User: How can a small helical binder cover a site where exposed aromatic and aliphatic side chains lie next to charged and polar ones? The target is a DUF2441 domain-containing protein from the Rhizobium/Agrobacterium group.

Target sequence: MAIFYHCAPVKLGVGSIIEPGNWGRVITIWAYRHNLYHREMVFEHVRQIMKPEAPSRMEALFACLSLDEARSYCAVEDQKSALIYECETLDDDANTYIAPLNAFSMKTVEYDMALQYWHAAFPLSEASTALTNFMGVGRVAYEVVTMSRLRVISPAIDPFG

Starting minibinder, 63 residues: MTKEEAFEIVFNSDDEEEIRQAAIRLLKIAQDNPDAISPSQMYNVAVKAYWLGVEPEEVEEVD

The predicted pose of the binder on its target:
Amino acid sequence: MAIFYHCAPVKLGVGSIIEPGNWGRVITIWAYRHNLYHREMVFEHVRQIMKPEAPSRMEALFACLSLDEARSYCAVEDQKSALIYECETLDDDANTYIAPLNAFSMKTVEYDMALQYWHAAFPLSEASTALTNFMGVGRVAYEVVTMSRLRVISPAIDPFG
Amino acid sequence: MTKEEAFEIVFNSDDEEEIRQAAIRLLKIAQDNPDAISPSQMYNVAVKAYWLGVEPEEVEEVD
């Protein structure tokens, strides 16, 4: 069991279960004409080449490793209405990777962003020592990409305070 | 309704129907000009529209 912080723009109750694949469904329905969908297709293509053992972003669920990272994520873009939920994993054997959010800040083509993202991605099982040391520095943001369901275990947390 | 007004509603309103209408407007803006909405903005609007049950034809019918 792991504890992750999930950002969502909707109100969820304690005990709510969040299924993987929501992002892939949402962008397929609403963003298929938008660069957001096209970027995700590039990321999926690169995953299949470089890190096929990692979960597809189209099928996965996304979270942050800490509350501080979740707050930073919510504050960086026009995501002011997002709410943060502390969650526990329900599927401990589920494929779960840690990947760098700073790939999205590169001023370059999406293919290069995807190369950086998947090159630097690593399985959660390799993260425990690195996460402990990294949390003291706070310089590189990561996201969790997981095939696990999450259960909400906290009320909504205000990203700003 | 301007893009900025619609985002204000989507992010700050407590009224689900008001949020639905603002999200529909933003999705139409994005359909007409994908560059008007950033990927992060698109993510947030699309998730809210999905959770609030917005149907694709509601967006197609916006003037």

Model: It has to bury the greasy surface while giving hydrogen-bond partners to the polar groups it covers. Every complex described here is a model, and every binding outcome is a prediction drawn from those models.

At the start, binder helix 3 supplies most of the interface. Binder L27, M42, A46, V54, P56 and V59 gather around target W30, while binder S40, N44 and K48 meet the polar stretch from target E77 to S81. Each step is compared with the baseline, meaning the best design so far.

User: What does the binder edit L27H do?

Model: It is predicted to diminish binding. Binder L27, in helix 2, rests against target W30, and with histidine there the model cannot place the binder reliably. A polar ring is probably a poorer neighbor for the indole than leucine is.

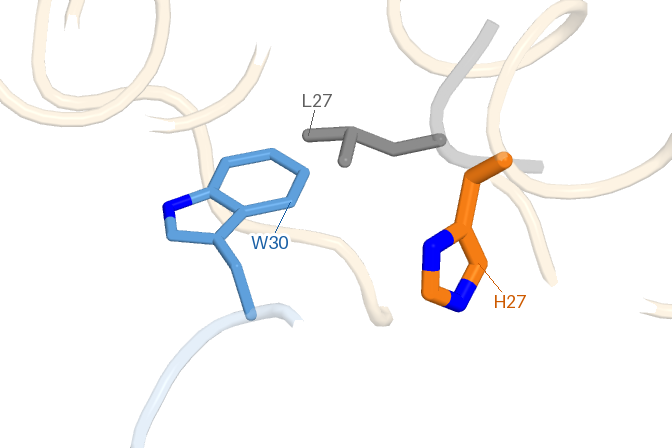
L27H beside target W30, with the old side chain gray, the new one orange and target residues blue. Here and below, any dashes link polar atoms that lie close in one sampled model; the text counts only contacts that most of the models share.

User: And Q41N+K48Y?

Model: The pair is disfavored by the calculation. Both sit in binder helix 3, where Q41 has no lasting target contact, but K48 lies against target P9 and hydrogen-bonds to target S81. No dependable complex emerges. Losing the lysine's contacts may be the cause, though the edits are not separated.

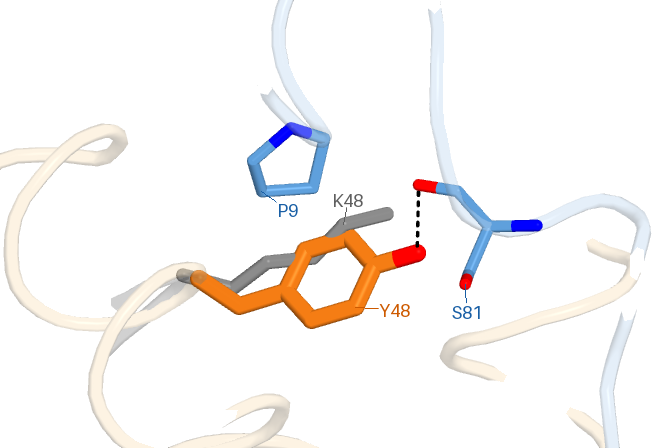
K48Y with target P9 and S81.

User: How does Y50P fare?

Model: This variant is expected to be a weaker binder. Binder Y50 covers target V26 and I29, and the variant's placement is uncertain. Proline removes the aromatic ring and lacks a backbone NH, so it may also distort helix 3.

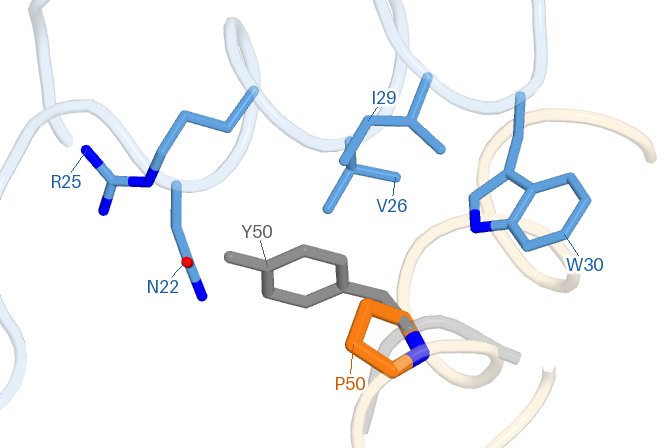
Y50P near target V26, I29 and W30.

User: What about Q41Y+A49M?

Model: It underperforms in silico. In the baseline, binder Q41 has no steady partner on the target and binder A49 only grazes target W30. Enlarging both leaves no well-defined binding mode. Crowding is plausible, but neither edit can be blamed alone.

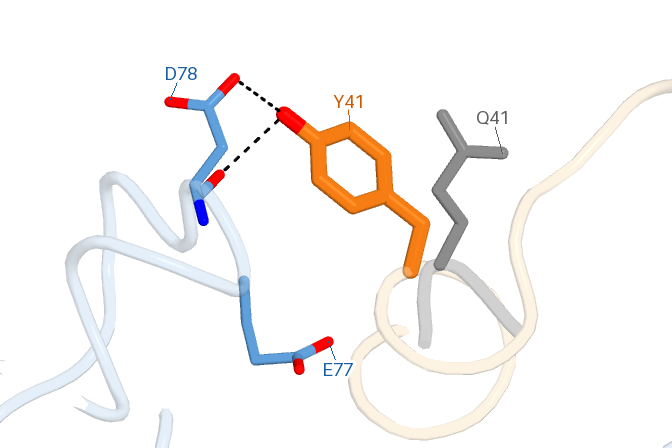
Q41Y with target E77 and D78.

User: What happens with W51H?

Model: Predicted binding is about the same, so the baseline keeps its tryptophan. Either ring, at the end of binder helix 3, leans on target V10. Elsewhere the binder gains contacts with target R33 and D78, while its F11 leaves target S81. The smaller ring seems adequate, or these shifts may offset one another.

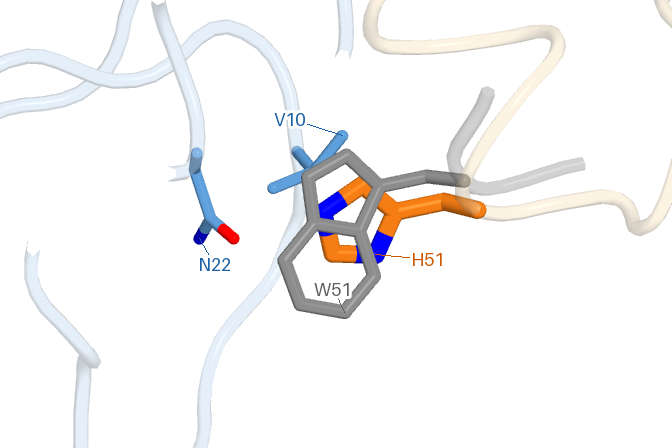
W51H with target V10 and N22.

User: And A49Y?

Model: That is a far poorer predicted binder. Binder A49 sits at the fringe of target W30, and with tyrosine the model finds no convincing arrangement. The alanine's light contact apparently does not mean there is room for a large ring.

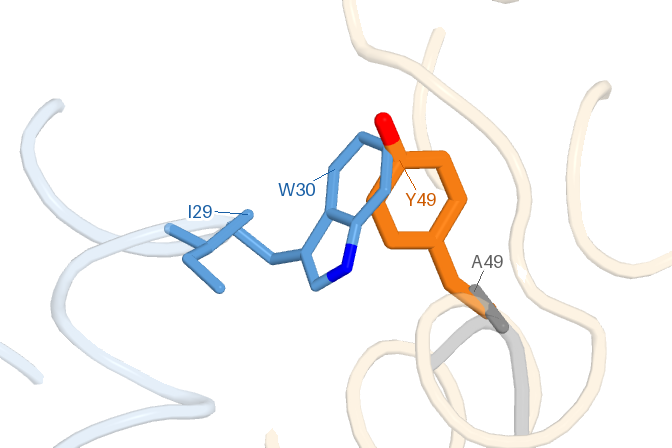
A49Y beside target I29 and W30.

User: What does Y50F do?

Model: It performs about equally in silico and is not carried forward. The binder's ring trades contact with target V26 and I29 for target N22, and binder P34 picks up target R33. This suggests that the hydroxyl is dispensable when the ring remains.

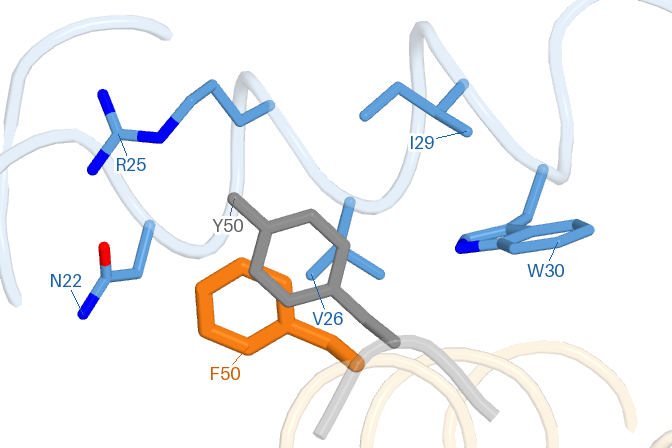
Y50F among target N22, V26 and I29.

User: How about L27F+E60N?

Model: The calculation disfavors it. Binder L27 touches target W30, whereas binder E60, in helix 4, has no steady target contact. The variant cannot be positioned with confidence. Phenylalanine may fit the leucine's space badly, but the lost charge could also matter.

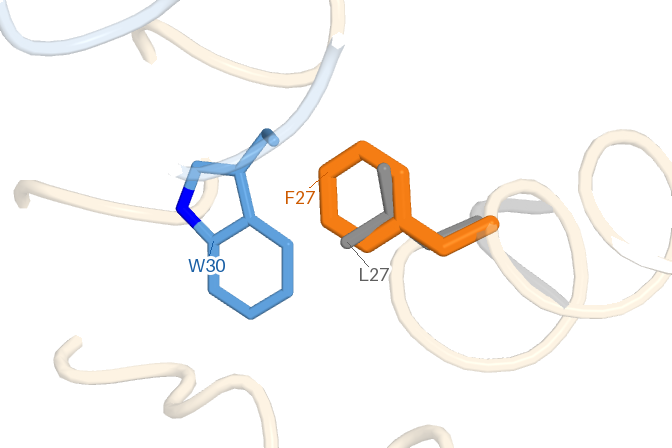
L27F next to target W30.

User: And L27E?

Model: L27E is predicted to diminish binding. The leucine against target W30 gives way to a carboxylate, which is costly to bury, and the modeled complex becomes unreliable. With the histidine and phenylalanine variants, this points toward an aliphatic preference at binder position 27.

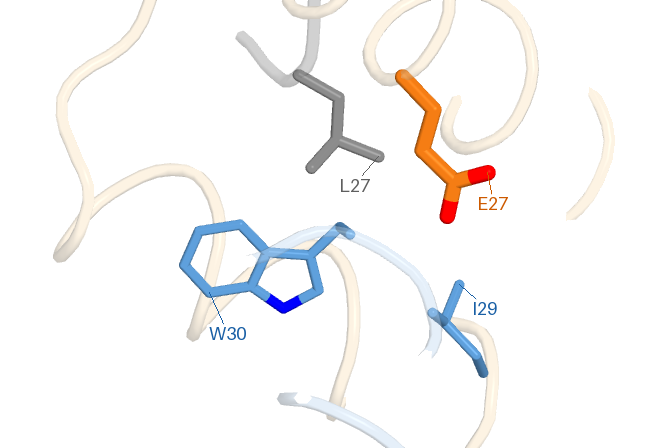
L27E with target I29 and W30.

User: What comes of F11Y+N44Q?

Model: The pair is predicted to boost binding and becomes the baseline. In binder helix 1, F11 rests on target S81, while Y11 only brushes target K80 and S81. In helix 3, binder Q44 keeps the asparagine's contact with target Q79. A hydroxyl and a longer amide may suit this polar loop, but the contacts do not explain the gain or show which edit supplies it.

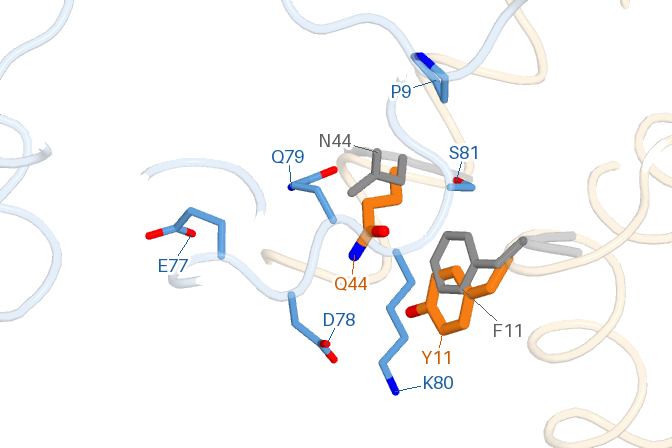
F11Y+N44Q with target Q79, K80 and S81.

User: What about P39Y?

Model: It outperforms the baseline in silico and is carried forward. Binder P39, at the start of helix 3, touches target H34. Tyrosine keeps that contact, extends across target N35, L36 and R39, and hydrogen-bonds to target E110. The gain probably comes from a ring that covers more surface and delivers its hydroxyl to a carboxylate.

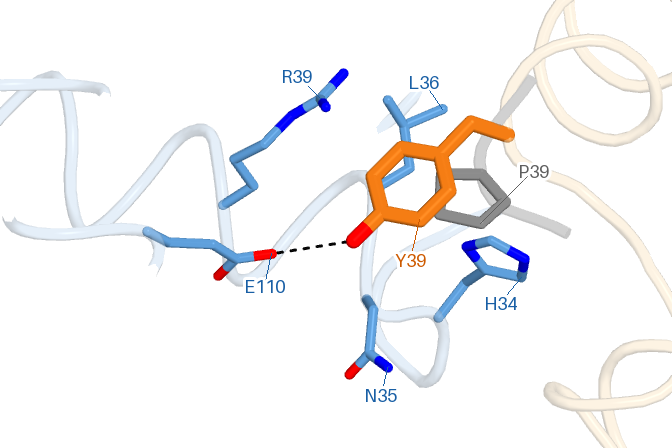
P39Y among target H34, N35, L36, R39 and E110.

User: How does W51L fare?

Model: It is expected to be a much weaker binder. In this baseline, binder W51 lies across target V10 and L12, and with leucine no trustworthy complex is found. Since histidine is tolerated at an earlier step, a flat ring may matter more here than hydrophobicity alone.

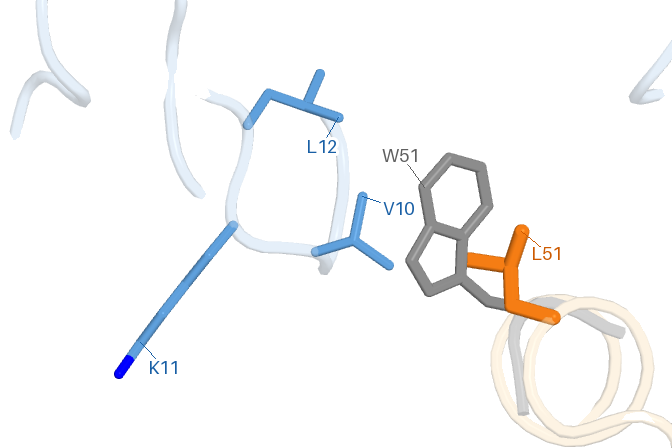
W51L with target V10, K11 and L12.

User: And D35Q+K48S?

Model: This is a poorer predicted binder. Binder loop residue 35 loses its faint contact with target N35. Binder S48 hardly reaches target P9, where the lysine rests, and binder Q44 stops packing against target Q79. Lysine's long aliphatic stem may be what is missed, though both of its replacements come with a second edit.

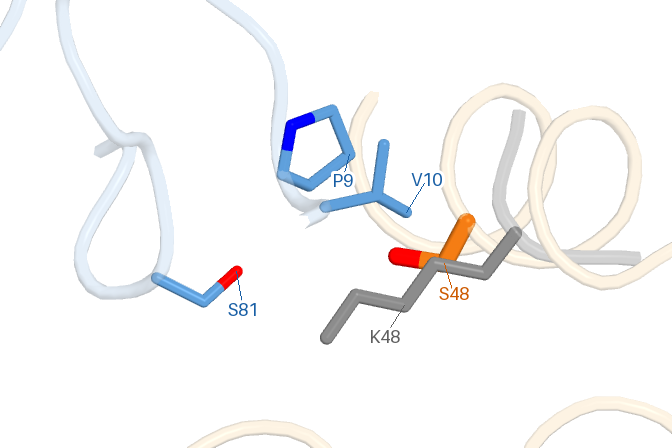
K48S near target P9, V10 and S81.

User: What does A46V do?

Model: Predicted binding is essentially unchanged, and the baseline stays. In mid-helix 3, binder A46 touches target W30, whereas valine meets target V26 and L36. Binder W51 gains target I18 and binder P56 gains target I29, but binder Y39 loses target H34 and its hydrogen bond to target E110. The extra bulk seems to exchange contacts without net benefit.

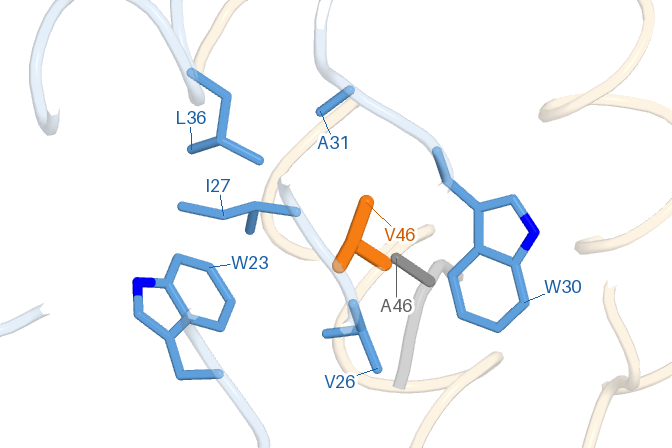
A46V among target V26, W30 and L36.

User: How about Q44R?

Model: It is disfavored by the calculation. In the current baseline, binder Q44 lies against target Q79 and hydrogen-bonds to the backbone of target K80 and S81 and to the S81 side chain. Arginine keeps the Q79 contact but bonds to the target D78 backbone instead. New contacts elsewhere, with target Y73, W23 and P9, evidently do not compensate. Glutamine's amide can both donate and accept hydrogen bonds, which may suit this loop better.

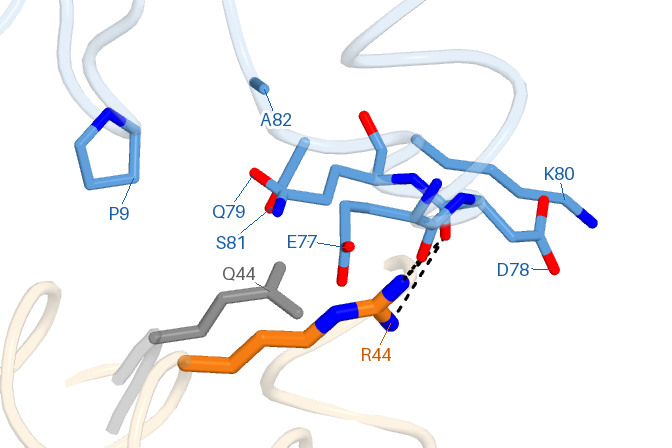
Q44R with target D78, Q79, K80 and S81.

User: And A49V?

Model: It is predicted to diminish binding sharply. Binder A49 just skims target W30, and valine leaves the binder without a reliable placement. Methionine in a pair, tyrosine and valine all fare poorly, suggesting that space is tight, perhaps within the binder's own fold.

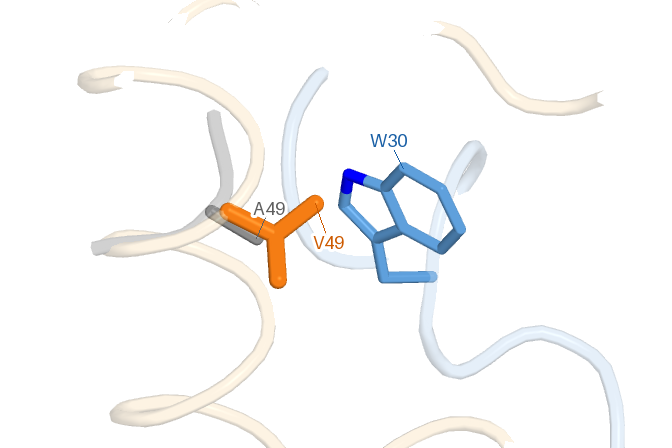
A49V beside target W30.

User: What happens with S40E+E55Q?

Model: It underperforms by a wide margin in silico. Binder S40 hydrogen-bonds to the backbone of target E77 and D78, while binder loop residue E55 lightly touches target W30. The variant's binding mode is unresolved. A longer, negative side chain beside two acidic residues is the likelier problem, although this step does not isolate it.

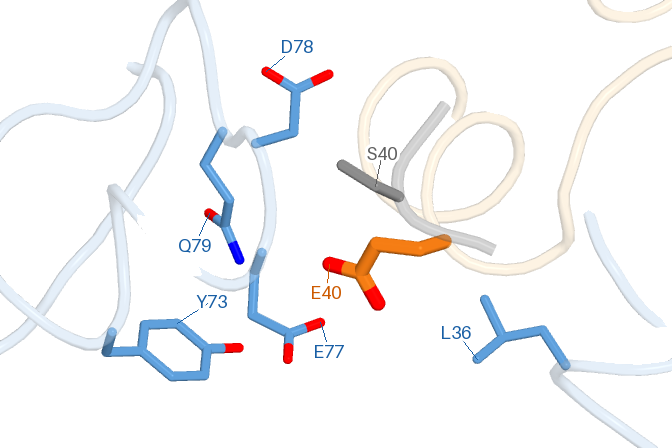
S40E near target Y73, E77 and D78.

User: What does Y43K do?

Model: It is favored by the calculation and joins the baseline. Binder Y43, in helix 3, contacts target P9, W23 and Q79. Lysine retains only W23 of these but hydrogen-bonds to target Y73, and binder V47 now reaches target W23 too. Its stem plausibly preserves the nonpolar contact while its amine finds a polar partner.

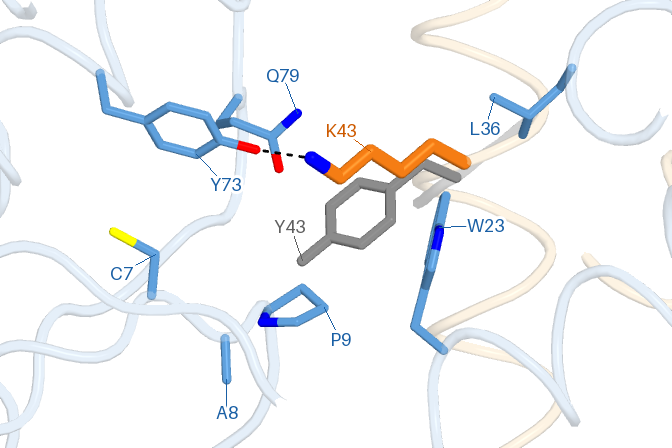
Y43K among target P9, W23, Y73 and Q79.

User: Which design comes out best overall?

Model: The one carrying F11Y+P39Y+Y43K+N44Q. It is a far better predicted binder than the start, and its interface is modeled with confidence.

Final sequence: MTKEEAFEIVYNSDDEEEIRQAAIRLLKIAQDNPDAISYSQMKQVAVKAYWLGVEPEEVEEVD

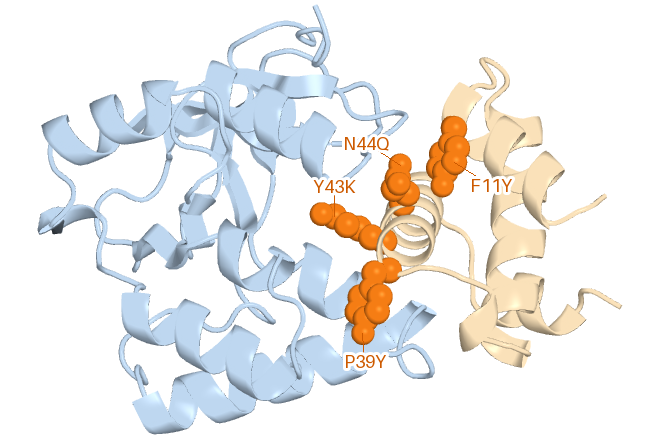
The final complex, with the target pale blue, the binder pale orange and side chains that differ from the start as orange spheres.

User: So what does this target want from a binder?

Model: The predictions favor a snug nonpolar cradle around target W30, built from binder L27, M42, A46, A49, V54, P56 and V59. Leucine is preferred at 27 and alanine at 49, while 46 tolerates valine. The roles of the others rest on modeled contacts alone.

Along binder helix 3, they favor a tyrosine at 39 that reaches target E110, an aromatic ring at 50, and a flat ring at 51 against target V10. Toward the polar side, they favor binder K43 bonding to target Y73, and probably binder S40 by target E77, binder K48 over target P9, and the binder pair Y11 and Q44 along the loop around target K80.

They disfavor polar residues at binder position 27, arginine at 44, added bulk at 49, proline at 50 and leucine at 51. Less certainly, they also argue against replacing binder K48 or putting an acid at 40, beside the target's own acidic residues.